# Fitting a nanobody to a mixed hydrophobic and charged site

The target, a toxin from Syntrophomonadaceae, poses a problem of mixed chemistry. Its site sets a tryptophan, a proline and aliphatic side chains beside lysine, arginine and acidic residues, so a binder must cover nonpolar surface without stranding charges. Our binder is a 126-residue nanobody.

Target sequence: MADGEVRPRSEVISYLQDIHAKLMLDKINNLIIWPRADRKNERCMEELGLRHNDVADILQSLDEKHYHETVPDFDFPGERLWVFLYQYYEHVLYIKIKLRARVICVSFHGNEYED

Starting nanobody: EVQLVESGGGLVQAGDSLRLSCTASGRTLSTDLTAWFRQAPGKEREFVSVILAEAGHKDYADSVRGRFSISADSAKNTVYLQMNSLKPEDTAVYYCAVWPATGFGFLLWNSENGHWGQGTQVTVSS

This is the structural model for those sequences.
Amino acid sequence: MADGEVRPRSEVISYLQDIHAKLMLDKINNLIIWPRADRKNERCMEELGLRHNDVADILQSLDEKHYHETVPDFDFPGERLWVFLYQYYEHVLYIKIKLRARVICVSFHGNEYED
Amino acid sequence: EVQLVESGGGLVQAGDSLRLSCTASGRTLSTDLTAWFRQAPGKEREFVSVILAEAGHKDYADSVRGRFSISADSAKNTVYLQMNSLKPEDTAVYYCAVWPATGFGFLLWNSENGHWGQGTQVTVSS
Repeated sequence: MADGEVRPRSEVISYLQDIHAKLMLDKINNLIIWPRADRKNERCMEELGLRHNDVADILQSLDEKHYHETVPDFDFPGERLWVFLYQYYEHVLYIKIKLRARVICVSFHGNEYED
Repeated sequence: EVQLVESGGGLVQAGDSLRLSCTASGRTLSTDLTAWFRQAPGKEREFVSVILAEAGHKDYADSVRGRFSISADSAKNTVYLQMNSLKPEDTAVYYCAVWPATGFGFLLWNSENGHWGQGTQVTVSS
């Protein structure tokens, strides 16, 4: 994914506010952790001992300083995926999010695993 | 009762295209994880593609990425699999299946919790 762009800080803050509001209402039903074909999200969660609600808590702690880039959703033209980098103990987590009716966590894995 | 009906299978030559359809009753596919799996004779059932129309997101197995495309028509409660550049290795019975969109780790890799169609045969000759 080489086509990332950086969005204005105010837009990132607004986007995160919307994500946090969804998760505040219902961590379980408003978060979908995407079952990737390569199983990277599942494996990361298993390796770190994280459950669904732990991922929700990490997303709730994201702020604009974690923001990395916004990339196009090649499967749905005109839509975007928002990328954050989050320090979790010894790991830098690569977190990619899409917001619709619910929060979709598309990527949740160590930054070293992206290849 | 939840019922899924696959259609669109057939006998084609390598390089041809086919479009599979999966139409549901008893569930609304736009809010479900809908996936295609396939099973060749003597082999285990394997993942092909998944879509969640509500999320506007989809994914593919590496063996079909770039050749197959999954899409949904929520008005028809139908999910499609467009299969281009077919190869003999794509020969299989193709199944659609659905799971609730909530939960992680229990959906695609635990077929016991899904609702499955009866399958449609795709045969690709050289």

Every structure and binding outcome here comes from computation, not experiment. Numbering runs sequentially along each chain rather than following an antibody scheme. Each variant makes its swaps in the running best, initially the starting nanobody.

## 1. Leu33Ile and Ala53Ile

In CDR1, Leu33 rests against the target's Trp34 and Pro35; in CDR2, Ala53 makes a backbone hydrogen bond to target Arg100. The predicted outcome, compared with the running best, is a wash, and neither swap is kept.

Ile33 reaches only Pro35, and Ile53 has no stable partner. Binder Gly56 loses its backbone bond to target Lys98, while binder Thr31 gains one to target Arg102, perhaps compensating.

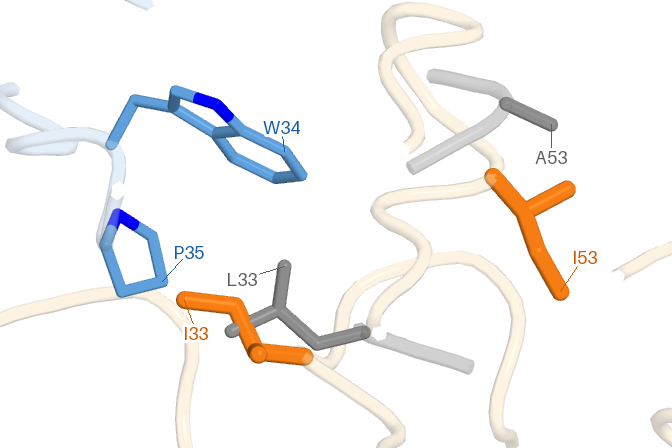
Leu33Ile and Ala53Ile near target Trp34 and Pro35, with old side chains gray, new ones orange and target residues blue. These views use one predicted model apiece and draw its polar contacts as dashes; the description keeps to bonds found in a majority of the models.

## 2. Lys58Asn, Asp59Leu and Trp109Asp

In CDR2, Lys58 lies against target Asp75, and Asp59 hydrogen-bonds to the backbone of target Ala37. CDR3's Trp109 contacts target Arg39. Predicted affinity falls sharply, and the swaps are discarded.

No reliable bound structure emerges. Leucine cannot reproduce aspartate's hydrogen bond, but any of the swaps could be responsible.

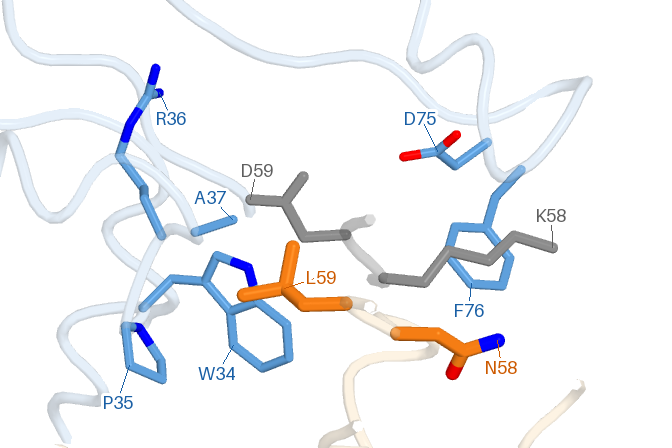
Asp59Leu and Lys58Asn beside target Ala37 and Asp75.

## 3. Ala101Glu, Phe104Met and Leu108Tyr

Within CDR3, Ala101 meets target Ile32, Leu108 meets target Pro35, and Phe104 has no lasting contact. If you make these swaps, modelled binding drops steeply, so the running best stands.

The variant cannot be placed with confidence. A charge against nonpolar Ile32 is one plausible cost.

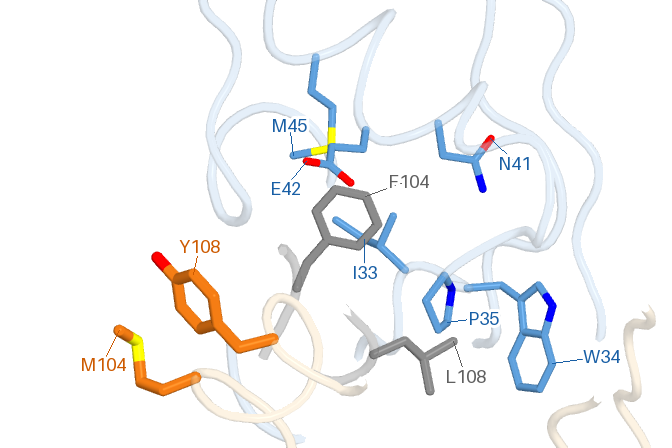
Leu108Tyr and Phe104Met laid onto the earlier design's pose, near target Ile33, Pro35 and Glu42.

## 4. Leu33Val and His57Gln

Leu33 covers target Trp34 and Pro35, while CDR2's His57 sits against target Trp34 and Val106. By prediction, this pair is a large gain for binding and becomes the running best.

Val33 only grazes Pro35, and Gln57 keeps histidine's partners. Flexible glutamine may fit this surface more comfortably, but the contacts neither explain the gain nor assign it to one swap.

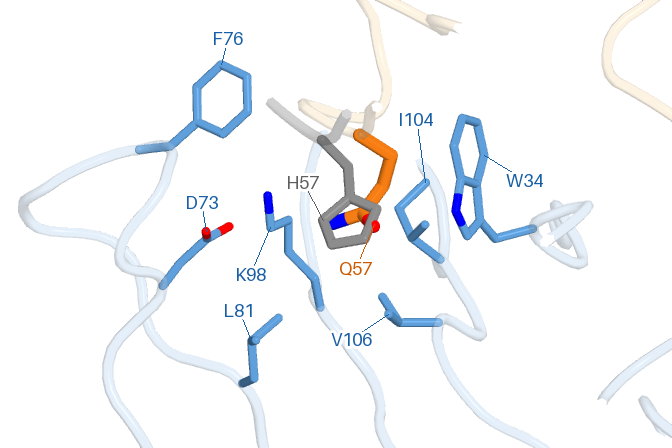
His57Gln among target Trp34, Lys98, Ile104 and Val106.

## 5. Ile51His, Ala55Ser and Gly103Ser

Ile51 brushes target Trp34, and CDR3's Gly103 brushes target His52. Ala55 contacts target Ile104 and makes a backbone bond to target Lys98. Against the running best, the computed outcome is a loss, and the swaps are dropped.

His51 remains marginal, Ser103 has no steady partner, and Ser55 leans on Lys98 instead of Ile104. Despite new contacts elsewhere, binder Glu54 and Gly56 lose their backbone bonds to target Arg100 and Lys98, suggesting a less favorable seating of CDR2.

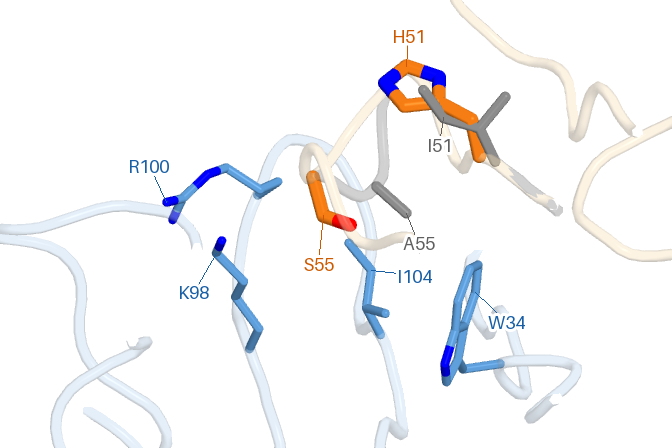
Ala55Ser and Ile51His with target Trp34, Lys98 and Ile104.

## 6. Leu52Lys, Gly56Met and Gly103Tyr

Leu52 lies on target Ile32 and Trp34, Gly56 makes its backbone bond to target Lys98, and Gly103 skims target His52. Expected affinity is far lower, and nothing carries forward.

No dependable pose is found. Lysine may be unwelcome near the target's basic residues, or methionine may crowd the space around glycine.

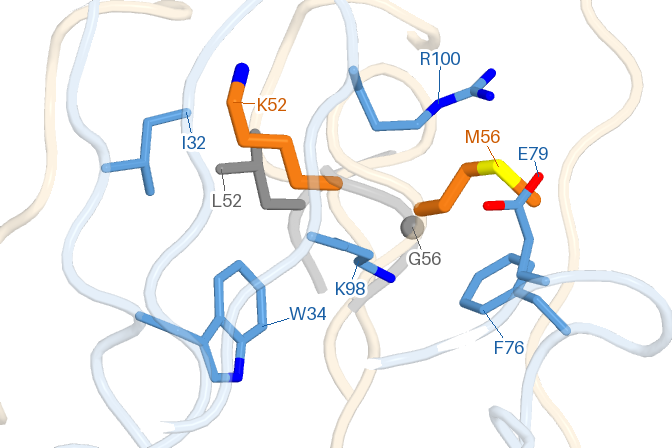
Gly56Met and Leu52Lys near target Ile32, Trp34, Lys98 and Arg100.

## 7. Phe104Thr, Leu107Ile and Leu108Val

These CDR3 residues are peripheral in the running best: Phe104 grazes target His52, Leu107 grazes target Glu42, and Leu108 holds no contact. Make all three swaps and predicted binding goes up, giving a new running best.

Ile107 now rests on target Pro35, while Thr104 and Val108 remain peripheral. All three new side chains branch at the beta carbon and may help shape the loop, though their effects cannot be separated.

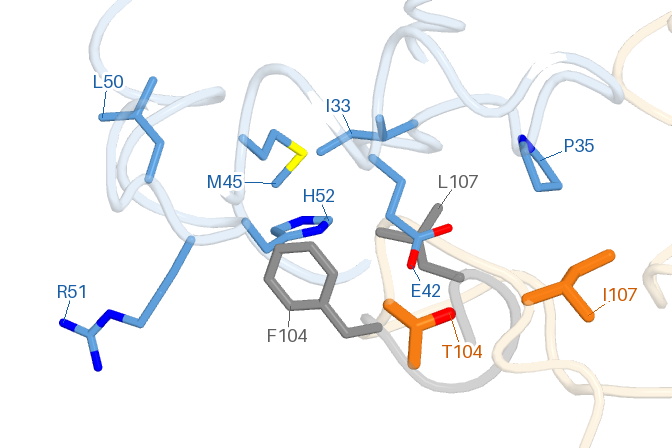
Leu107Ile and Phe104Thr near target Pro35, Glu42 and His52.

## 8. Gln57Ala and Lys58Ala

Gln57 spans target Trp34 and Val106, and Lys58 meets target Asp75. In the model, this pair is a loss for binding and is set aside.

Ala57 retains only Trp34, and Ala58 contacts target Phe76 instead of Asp75. Binder Ala55, Ala101 and Thr102 also lose their links to target Lys98, Ile32 and Asn29, respectively. Shortening these side chains may shift the whole interface.

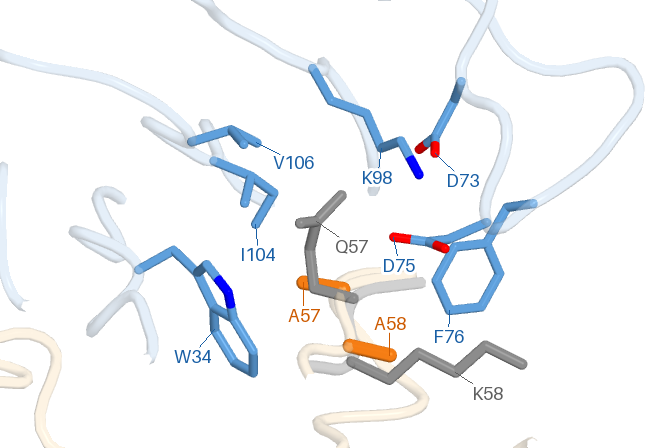
Gln57Ala and Lys58Ala with target Trp34, Asp75, Phe76 and Val106.

## 9. Gly56Ser and Ile107Val

Gly56 has its backbone bond to target Lys98, and Ile107 sits on target Pro35. The predicted outcome relative to the running best is a wash, so both original residues stay.

Ser56 keeps that bond, touches target Phe76, and hydrogen-bonds to target Glu79 and Arg100. However, Val107 loses Pro35, and binder Ala53 loses its bond to Arg100. Gains and losses may cancel.

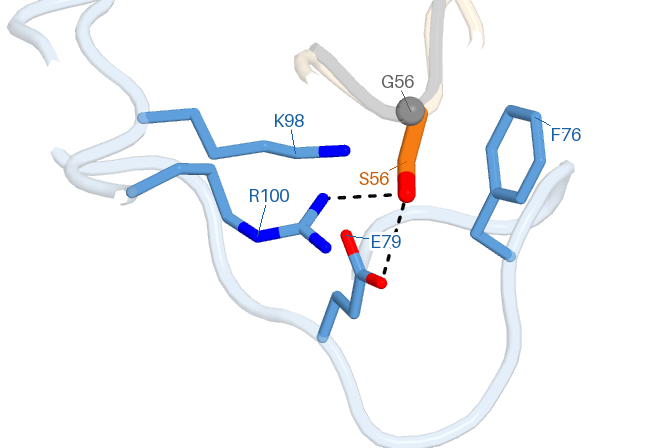
Gly56Ser among target Phe76, Glu79, Lys98 and Arg100.

## 10. Val50Tyr and Phe106His

CDR2's Val50 abuts target Trp34, while CDR3's Phe106 lies against Glu42 and Met45 on a target helix. Computed affinity plunges, and the pair is rejected.

The complex has no trustworthy structure. Tyrosine may overfill valine's space, and histidine offers methionine a more polar partner.

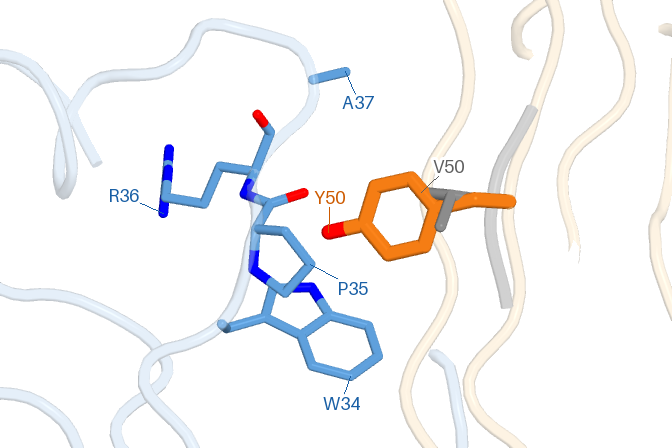
Val50Tyr beside target Trp34, Pro35 and Ala37.

## 11. Glu54Arg and Gly103Ala

Glu54 forms a salt bridge with target Arg102 and a backbone bond to target Arg100. Gly103 lightly touches target Ile28 and His52. If you make this pair, expected binding goes far down, so neither is retained.

No convincing pose results. Placing arginine beside two target arginines probably causes repulsion, although Gly103Ala may contribute.

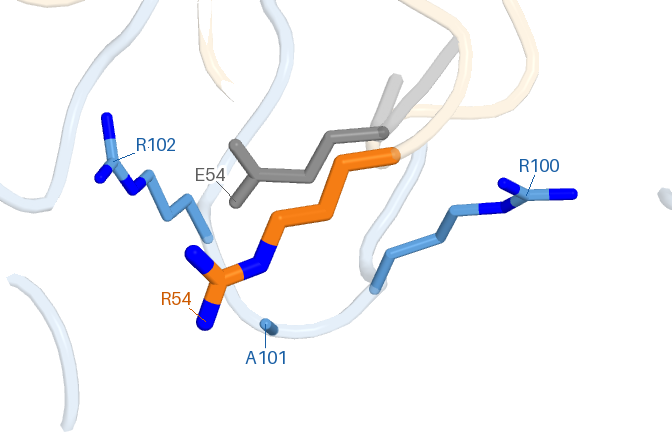
Glu54Arg next to target Arg100 and Arg102.

## 12. Leu52Phe, Gln57Ala and Gly105Val

Leu52 contacts target Ile32 and Trp34, Gln57 contacts target Trp34 and Val106, and CDR3's Gly105 skims target Ile33 and His52. The modelled result is a large loss for binding, leaving the running best unchanged.

Phe52 keeps leucine's partners, and Val105 reaches broadly across target Ile33, Trp34, Pro35, Asn41 and Glu42. Yet Ala57 loses Val106, and the same links to target Lys98, Ile32 and Asn29 vanish as in variant 8. New contacts may come at the expense of overall fit.

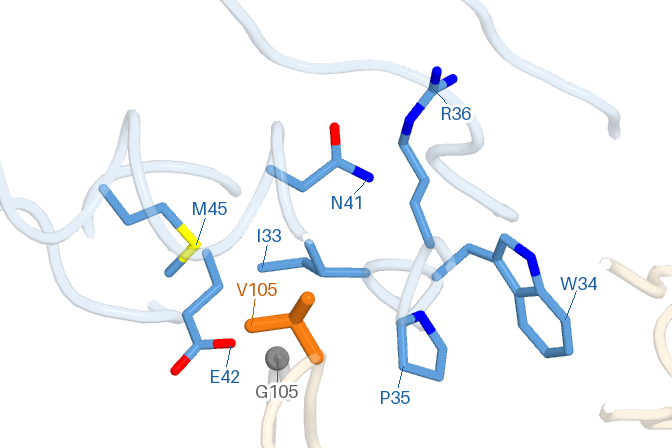
Gly105Val with target Ile33, Trp34, Pro35, Asn41 and Glu42.

## 13. Leu52Phe, Gln57Ala and Phe106Asp

Leu52 and Gln57 both lie against target Trp34, and Phe106 covers target Glu42 and Met45. Compared with the running best, the predicted outcome is a large loss, and the swaps are discarded.

Phe52 and Ala57 behave as before, while Asp106 finds no stable partner, possibly repelled by Glu42. The links to target Lys98, Ile32 and Asn29 disappear again. All three variants containing Gln57Ala share this pattern, which implicates that swap without isolating it.

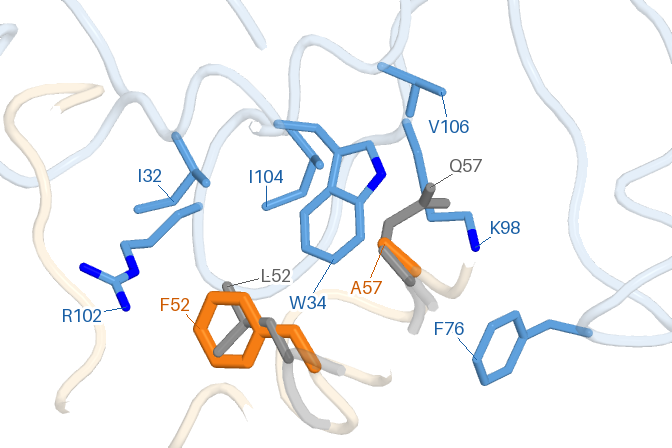
Gln57Ala and Leu52Phe near target Ile32, Trp34 and Val106.

## 14. Thr102Asp and Phe106Lys

Thr102 touches target Asn29, and Phe106 rests on target Glu42 and Met45. Predicted affinity is down, so the running best stands.

Asp102 has no steady contact, binder Ala101 leaves target Ile32, and Lys106 merely brushes target Pro35 and Glu42. Even a charge complementary to Glu42 seems a poor substitute for the ring's nonpolar packing.

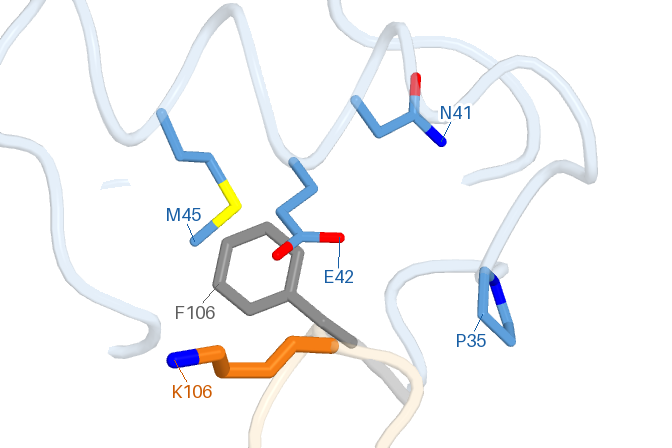
Phe106Lys near target Pro35, Glu42 and Met45.

## 15. Leu52Asp, Gly103Tyr and Ile107Met

Leu52 meets target Ile32 and Trp34, Gly103 grazes target Ile28 and His52, and Ile107 contacts target Pro35. Make these swaps and computed binding goes up; all three are kept.

Tyr103 spreads across target Ile32, Trp34 and Pro35. Asp52 retains only Trp34, and Met107 has no lasting contact. Binder Gln57 gains target Ile104, and binder Asp59 hydrogen-bonds to Trp34, though Glu54's salt bridge and Ala55's contacts are lost.

Tyrosine may cover surface that leucine vacates. Since Gly103Tyr also appears in the poorly rated variant 6, its value probably depends on the accompanying swaps.

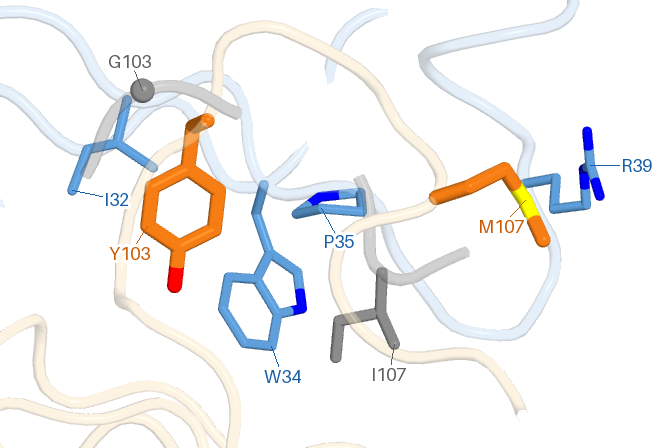
Gly103Tyr and Ile107Met, with the old binder laid onto the new pose, near target Ile32, Trp34 and Pro35.

## What this target wants

Variant 15 is the best overall, with a confidently modelled interface and much better predicted binding than the start. It carries Leu33Val, Leu52Asp, His57Gln, Gly103Tyr, Phe104Thr, Leu107Met and Leu108Val.

Final nanobody: EVQLVESGGGLVQAGDSLRLSCTASGRTLSTDVTAWFRQAPGKEREFVSVIDAEAGQKDYADSVRGRFSISADSAKNTVYLQMNSLKPEDTAVYYCAVWPATYTGFMVWNSENGHWGQGTQVTVSS

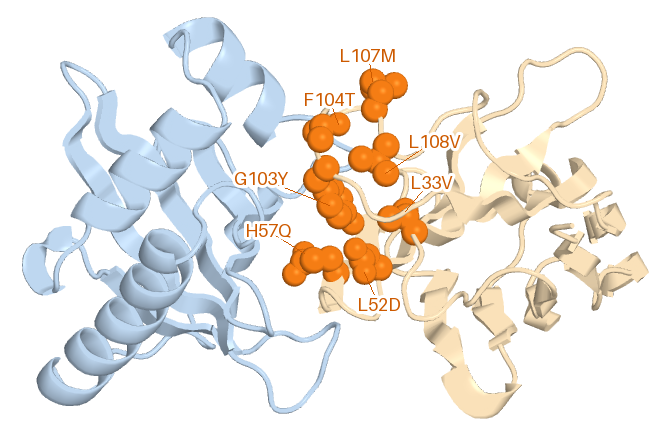
The final complex, with the target pale blue, the binder pale orange and side chains that differ from the start as orange spheres.

The predictions favor surrounding the target's Trp34 and Pro35. Binder Tyr103 and Trp109 contact both, while compact Val50 and Asp52 flank Trp34. Binder position 57 suits glutamine, long enough to reach from Trp34 to target Ile104 and Val106. Position 106 suits a nonpolar ring against target Pro35 and Met45.

Around this center, the predictions favor binder Asp59 bonding to target Trp34 and Ala37, Lys58 beside target Asp75, and backbone bonds from binder positions 53, 54 and 56 to target Arg100 and Lys98. Position 56 accommodates a small residue, glycine or serine.

They disfavor variants with positive charge at binder positions 52 or 54, bulk at 50 or 56, alanine at 57, or polar and charged replacements for Phe106. Because every swap is tested in combination, each of these preferences remains an inference.